# Fitting a minibinder to a Campylobacterota lipoprotein domain

How does a binder grip a surface with so few large side chains? This site offered a helix rich in alanine and glycine, exposed backbone groups, and a loop bearing lysines, so shape, hydrogen bonding and charge all came into play. The target was an ABC-type transport auxiliary lipoprotein component domain-containing protein from a Campylobacterota bacterium.

Target sequence: MKRVTIPYKKMIIGLMILALSGCVASTQYFMLTSPTAVKKHYTKNLPVIGIEKISLPKYMLRGEVATQLSPTQIYYSSLDEWVEDMEDSLTQQLIVMIQKSFNHPNVYAYPWGLSKQAGIKIKISINKFISYGDFVYLDATWKINDLSKGKEYSRLFSTKAPSGKDTASVVAGMNVVFGKMSATLIQDLNSKF

Starting minibinder, 63 residues: DDDDDDDADFYYVVALNEDGEVIYYVRAKTKESARAVKRLYEIYREDDPDLLDFVEIVPVYLA

Structure prediction before any mutation:
């Protein structure tokens, strides 16, 4: 009975140290920018705008921050996690950017519980949004539909930004490429409608 | 020397418009990471002046 005491104590201490080290290693949590301002403003009068939830690639739907290691391999960081649902967060960011860019408060996530229909409906699909090598890449497609005029406009969009290896640098690049995408979409709203 | 990281719990790197309003921000755990992100924002500004006007590092201290 007594001969198990010494190795048992060392095992328990080792397990406690491992548990504490796991907690101390600490996960970092990230979010993309919650916009409080925009650089460009427009004076165009726009109807009520409904924005469908932005569609993201599957690797953006997990908690872990993803990076691309090769043409066929993606890495998920166990220590770097998104704070929020990225589809909802990016949709809300775009809503705020449009509201501020046009001084136009009537921009909502679609569908909403209002009886009034949107005059313009926007659907966005992001097909690439990831760090690979020294850059962050974004590929997207959107459709803007003016329901009152029956007019539709579609765009393919691609951009990249320099980045670094650490997750904060990756997030900086992701903020900028999404900002460039959003600015281009806002220009389409201004020039096409 | 190495205790610069002990002074702040983390950092924000903040990209601002000309009016001092926040356009982008990123949380960085270390001062070294914050400096790297600031350098990236400066590169982005050089490539496209319509993206941002100023960049600052803001240390954050938790109570």
């Amino acid at each position: 009975m007594k001969r198990v005491t010494i190795p048992y104590k060392k095992m328990i201490i080792g397990l406690m140290i491992l548990a504490l080290s796991g907690c101390v290693a600490s996960t970092q949590y990230f979010m993309l920018t919650s916009p409080t301002a925009v650089k460009k403003h427009y004076t165009k009068n726009l109807p009520v705008i409904g924005i469908e939830k932005i569609s993201l690639p599957k690797y953006m739907l997990r908690g872990e921050v993803a990076t691309q290691l090769s043409p066929t391999q993606i890495y998920y960081s166990s220590l770097d996690e998104w704070v929020e649902d990225m589809e909802d967060s990016l949709t809300q960011q775009l809503i705020v950017m449009i509201q501020k860019s046009f001084n136009h408060p009537n921009v909502y996530a679609y569908p909403w519980g209002l009886s009034k229909q949107a005059g313009i409906k926007i659907k966005i699909s992001i097909n690439k949004f990831i760090s690979y090598g020294d850059f962050v890449y974004l590929d997207a497609t959107w459709k803007i539909n003016d329901l009152s005029k029956g007019k539709e406009y579609s765009r393919l969009f691609s951009t990249k930004a320099p980045s670094g290896k650490d997750t904060a640098s990756v997030v900086a690049g992701m903020n900028v490429v999404f900002g460039k995408m959003s600015a281009t979409l806002i220009q389409d709203l201004n020039s096409k409608f | 020397d190495d205790d610069d990281d002990d002074d702040a719990d983390f950092y924000y790197v903040v990209a601002l418009n000309e009016d001092g309003e926040v356009i982008y921000y990123v949380r960085a755990k270390t001062k070294e990471s914050a400096r790297a992100v600031k350098r990236l924002y400066e590169i982005y500004r050089e490539d496209d002046p319509d993206l941002l006007d100023f960049v600052e590092i803001v240390p954050v201290y938790l109570a």

All structures and outcomes here were computed predictions, untested by experiment.

Initially, the binder's second strand lay along the target loop around Thr33 and the target helix around Asn175. The binder's first helix set Leu40 and Tyr44 against target Pro162 and its surroundings, while binder Asp50 and Asp53 paired with target Lys40 and Lys39. Each step applied script-chosen substitutions to the baseline, meaning the best design so far.

## Step 1: I23Y/L52D

In the prediction, I23Y/L52D appeared to impair binding. On the binder's strand, Ile23 had rested against target Lys39, and tyrosine also reached Ala37 and Val38. Binder Asp52, in a loop, found no steady partner, and nearby Asp50 lost its salt bridge to target Lys40, which may have outweighed the extra packing.

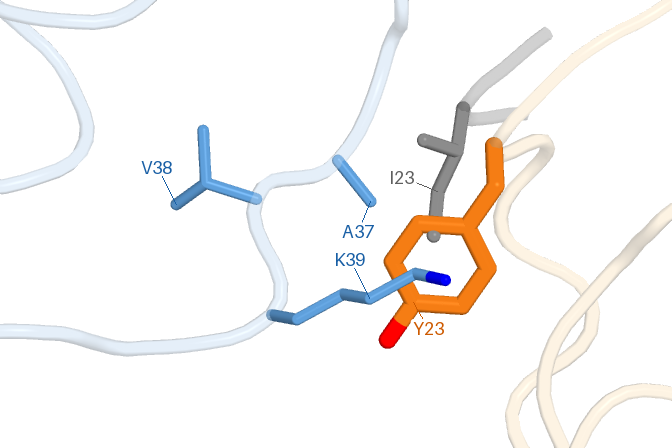
I23Y beside target Ala37, Val38 and Lys39, with the old side chain gray, the new one orange and target residues blue. Each close-up shows one of several predicted models, with close polar atoms joined by dashes; the discussion ignores those that don't recur across predictions.

## Step 2: I23A/Y24F

For predicted binding, I23A/Y24F was detrimental. Binder Ala23 no longer reached target Lys39. Its strand neighbor Tyr24 had contacted target Thr33, Asn175 and Gly179, whereas phenylalanine, lacking the hydroxyl, kept only Asn175. Either loss could have mattered.

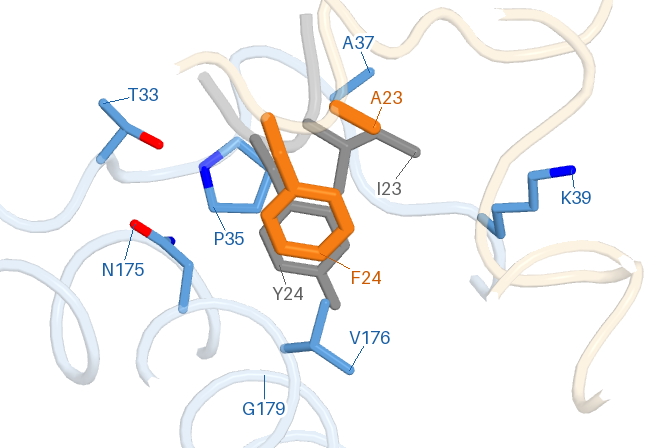
I23A/Y24F with target Thr33, Lys39, Asn175 and Gly179.

## Step 3: I23V/Y25F/L52R

The binder received I23V/Y25F/L52R, and the computed outcome was a decline in binding. Neither Val23 nor Arg52 held a steady target contact. Binder Phe25 kept a backbone hydrogen bond to target Thr33, but lost tyrosine's packing and the bond to Asn175. The whole binder shifted, making individual effects hard to separate.

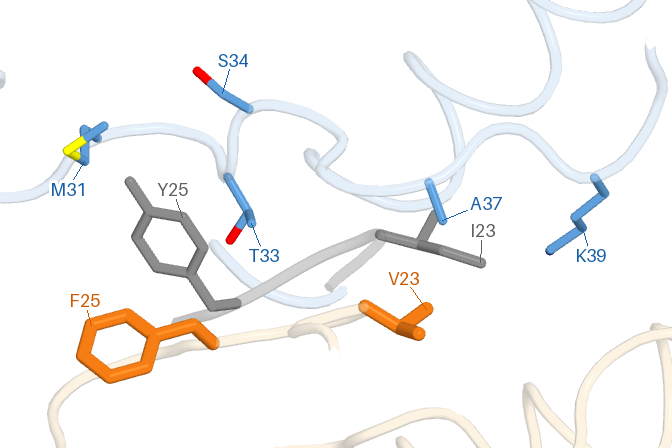
I23V/Y25F with target Thr33, Ser34, Ala37 and Lys39.

## Step 4: A28L/K29A

Against the target, A28L/K29A made for a much worse predicted binder. Leu28, at the strand's end, pressed against target Ala168, which alanine had only grazed. Shortening binder Lys29 removed its contact with target Gln28, and binder Ser33 lost its hydrogen bond to target Asp166. The leucine may have crowded a closely fitted corner.

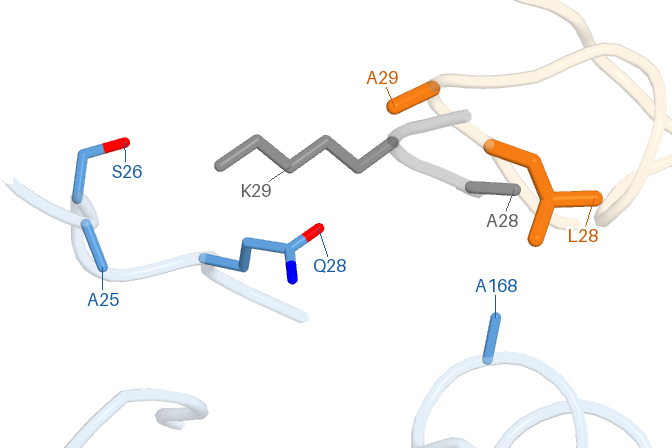
A28L/K29A near target Gln28 and Ala168.

## Step 5: I23T/Y44I

The I23T/Y44I variant was expected to bind far less strongly. It had no reliable bound arrangement, leaving only the old contacts to interpret. Binder Tyr44 had covered target Ala161, Pro162, Ala172, Gly173 and Val176 and hydrogen-bonded to the backbone of Pro162 and Gly173. Isoleucine has neither ring nor hydroxyl, a plausible cause, though binder Thr23 may have contributed.

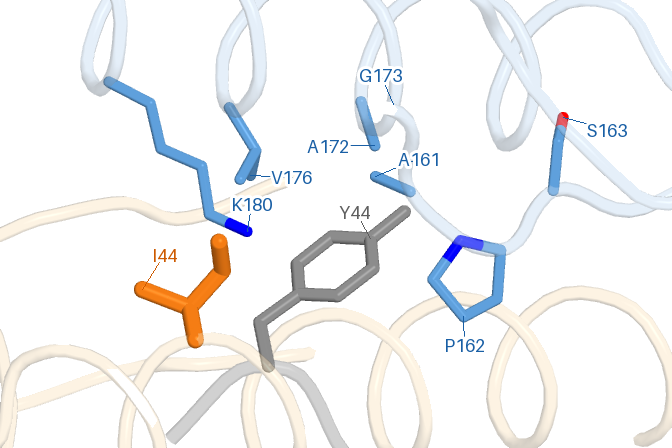
Y44I among target Ala161, Pro162, Ala172, Gly173 and Val176.

## Step 6: E21Q/A28S/L40Y

E21Q/A28S/L40Y appeared to impair modelled binding severely, and the binder could not be placed with confidence. Binder Glu21 had contacted target Ala37, and binder Ala28 had been marginal. The helix residue Leu40 had fitted against target Pro162, Ser163 and Ser169, where tyrosine was perhaps too bulky.

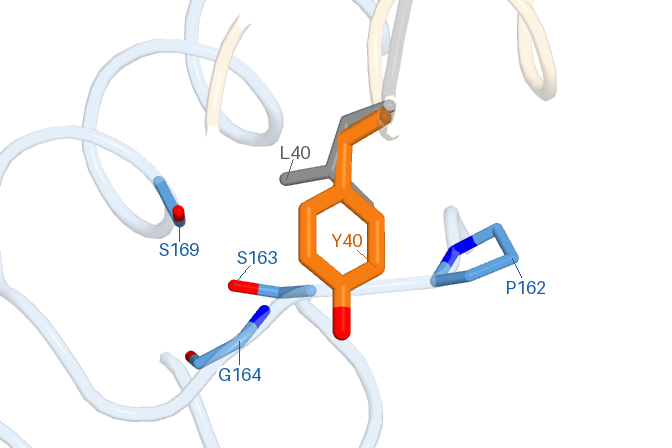
L40Y with target Pro162, Ser163, Gly164 and Ser169.

## Step 7: I23M/R27Q

For predicted binding, I23M/R27Q was beneficial, and it became the baseline. Binder Met23 kept the contact with target Lys39 and added Pro35, suggesting that a flexible, nonpolar chain suited this loop. Further along the strand, Gln27 only brushed the target, as arginine had. Some backbone hydrogen bonds were lost, so the contacts explained the gain only partly.

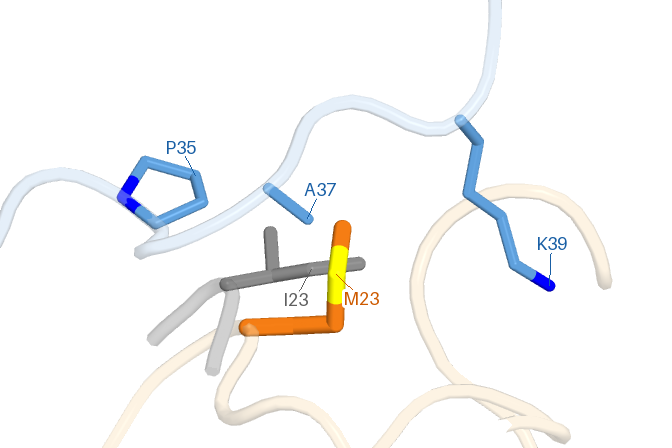
I23M beside target Pro35, Ala37 and Lys39.

## Step 8: N17V/S33L/A36N

With N17V/S33L/A36N introduced, the outcome was a decline in predicted binding. In a binder loop, Val17 made closer contact with target Lys39. On the binder's helix, Asn36 had no lasting partner, and Leu33 replaced serine's hydrogen bond to target Asp166 with simple packing. A hydrocarbon beside a carboxylate was probably a poor trade.

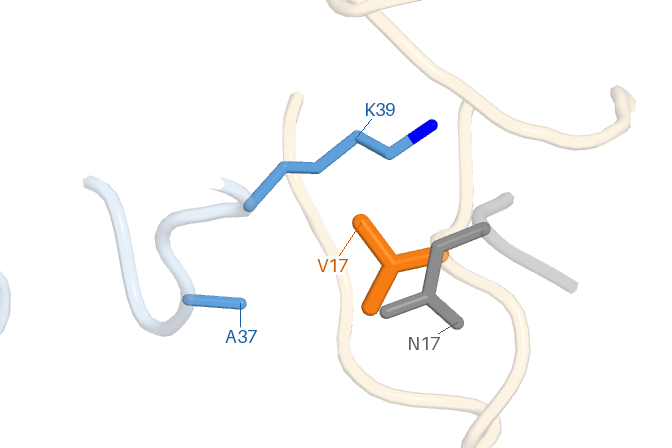
N17V near target Ala37 and Lys39.

## Step 9: V22I/A36R/R45I

V22I/A36R/R45I made for a worse binder in the prediction. Binder Ile22, just before the second strand, added a backbone hydrogen bond with target Ala37, and binder Arg36 formed a salt bridge with target Asp166. Helix position 45 had no steady target contact before or after. These apparent gains did not explain the result.

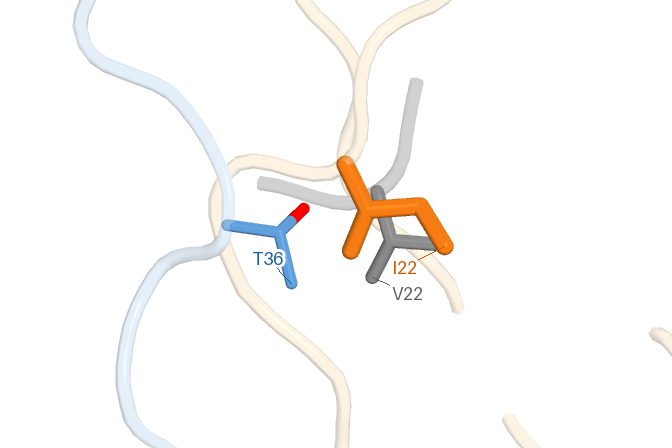
V22I beside target Thr36.

## Step 10: Y24Q/L52A/A63N

The Y24Q/L52A/A63N variant was predicted to bind more strongly and became the baseline. Binder Tyr24 had simply leaned on target Asn175. Glutamine kept that contact, hydrogen-bonded to the Asn175 backbone and reached target Thr33, while binder Tyr25 regained backbone bonds to both. An amide seemed well suited to this polar spot, although the loop residues Ala52 and Asn63, without steady target contacts, could have helped indirectly.

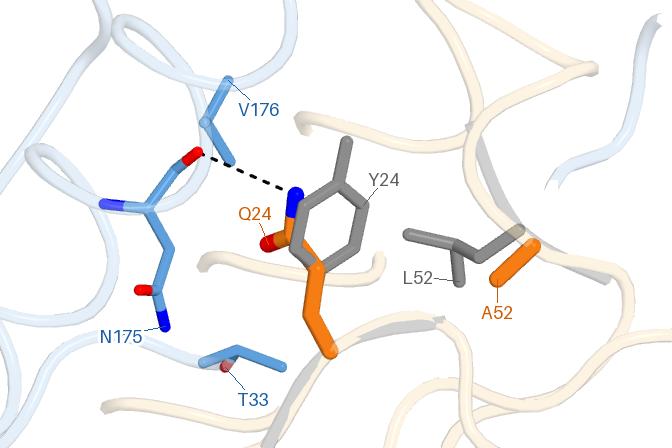
Y24Q/L52A with target Thr33, Asn175 and Val176, the old binder superimposed on the new pose.

## Step 11: M23K/R35E/A36F

M23K/R35E/A36F appeared to weaken computed binding greatly. In the baseline, binder Met23 lay against target Ala37, Val38 and Lys39. Lysine instead contacted Pro35 and Ala37, possibly repelled by Lys39. On the binder's helix, Glu35 stayed off the interface, while Phe36 met target Gly164 and Ser169, where its bulk may have been unwelcome.

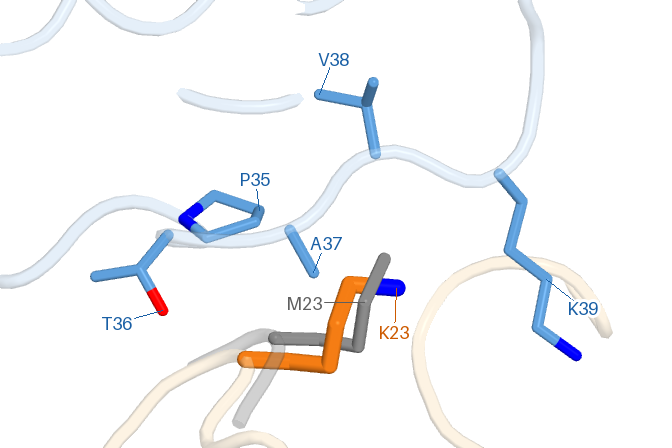
M23K along the target loop from Pro35 to Lys39.

## Step 12: Q24F/I57K

For modelled binding, Q24F/I57K was detrimental. Binder Phe24 still touched target Asn175, but lost the hydrogen bond and the contact with target Thr33. Position 57, in the binder's third strand, had no steady partner either way. Together with step 2, this suggested that position 24 benefited from a polar group.

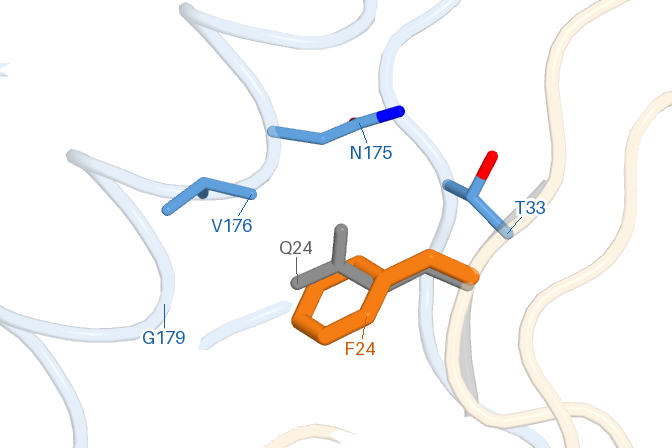
Q24F with target Thr33, Asn175, Val176 and Gly179.

## Step 13: Y25R/L51T

The binder received Y25R/L51T, and the outcome was an improvement in predicted binding, giving a new baseline. Binder Arg25 kept the backbone hydrogen bond to target Asn175 and exchanged the Thr33 contacts for a backbone bond to Ser34. Loop residue Thr51, like leucine, only skimmed target Val176. Binder Tyr41 and Tyr44 gained contacts with target Val176 and Ala161, respectively, so the helix may have seated better, though the strand gave up some packing.

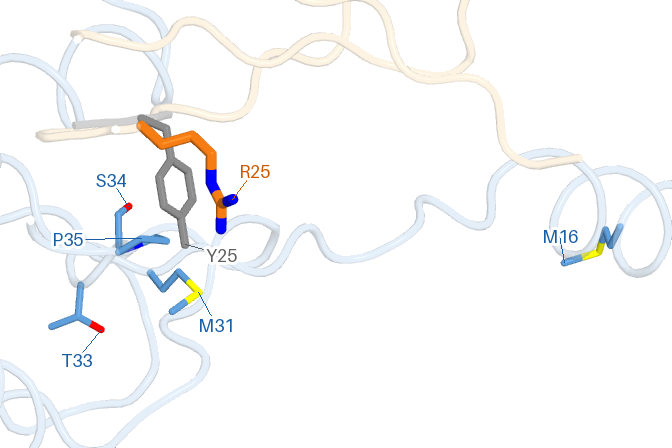
Y25R near target Met31, Thr33, Ser34 and Pro35.

## Step 14: R25S/D50W/D53Y

Against the target, R25S/D50W/D53Y made for a far poorer predicted binder. Binder Trp50 spread across target Pro35, Val38, Met97, Gly179 and Ala183 and hydrogen-bonded to the Gly179 backbone. However, the salt bridges to target Lys39 and Lys40 vanished, and binder positions 24 and 25 lost their bonds to target Asn175. The broad new contact apparently could not replace these polar interactions.

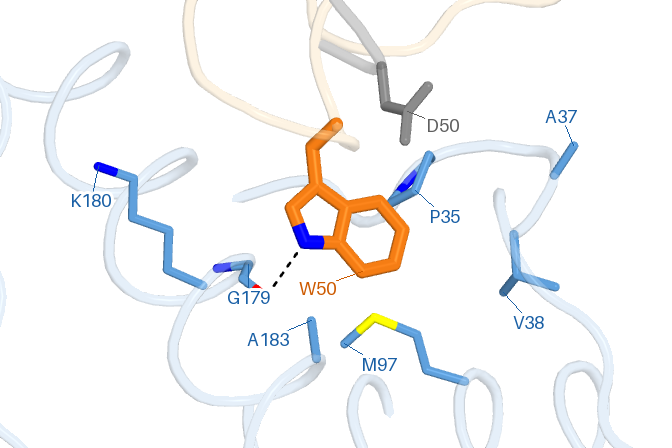
D50W with target Pro35, Val38, Met97, Gly179 and Ala183, the old binder superimposed on the new pose.

## Step 15: L40F/D53S

The L40F/D53S variant was expected to bind much less strongly, and no trustworthy complex emerged. Serine removed the third-strand charge that had paired with target Lys39. Phenylalanine put a ring where binder Leu40 had fitted against target Pro162, Ser163 and Ser169. The resemblance to step 6 suggested limited room, though neither step isolated position 40.

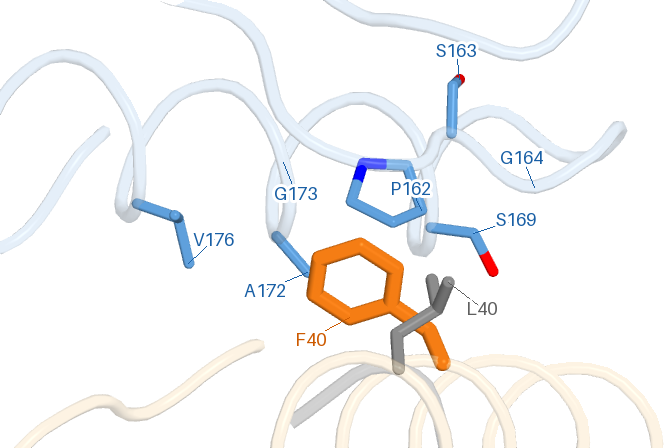
L40F among target Pro162, Ser163, Ser169 and Ala172.

## Step 16: E21V/Q27M

E21V/Q27M appeared to impair predicted binding. Binder Val21 added target Thr36 to its Ala37 contact, and binder Met27 settled against target Phe30. Elsewhere, binder Met23 and Tyr41 lost some packing, and binder Pro49 lost its backbone hydrogen bond to target Lys39. With gains and losses mixed, the contacts offered no clear cause.

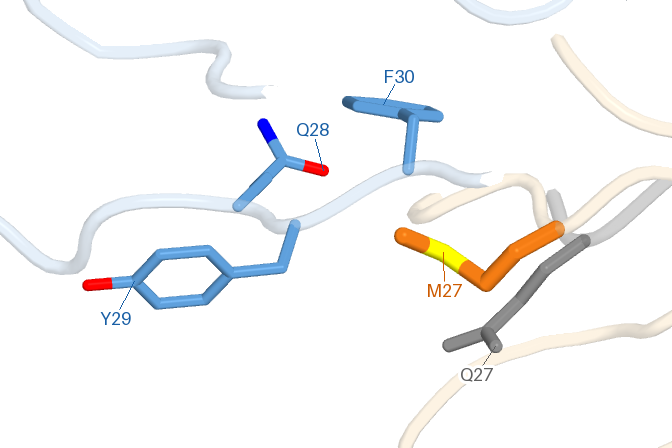
Q27M beside target Gln28, Tyr29 and Phe30.

## The resulting design

The best design came from step 13 and carried I23M/Y24Q/Y25R/R27Q/L51T/L52A/A63N. Its interface was confidently modelled, and its predicted binding was far better than at the start.

Final sequence: DDDDDDDADFYYVVALNEDGEVMQRVQAKTKESARAVKRLYEIYREDDPDTADFVEIVPVYLN

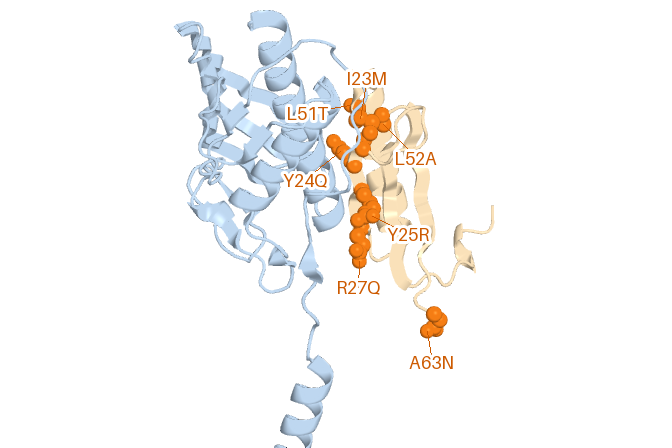
The final complex, with the target pale blue, the binder pale orange and side chains that differ from the start as orange spheres.

## What this target wanted

Because substitutions always came in groups, preferences at single positions remained inferences. On the binder's helix, the predictions favored leucine at 40 and tyrosine at 44 against the small residues around target Pro162, supported by binder Val37 and Tyr41, with serine at 33 to bond to target Asp166.

Along the binder's strand, they favored flexible, nonpolar methionine at 23, a hydrogen-bonding glutamine at 24, and arginine at 25 with its backbone bonded to target Asn175, while binder Val26 covered the target helix. Acidic binder residues completed the interface, with Asp47, Asp50 and Asp53 meeting target Lys180, Lys40 and Lys39, respectively.

The predictions disfavored designs with an aromatic ring at binder position 40, larger residues at 28 or 36, phenylalanine at 24, a shorter or positively charged side chain at 23, or the loss of Tyr44. Extra packing repeatedly failed to pay when existing hydrogen bonds or salt bridges were lost along with it.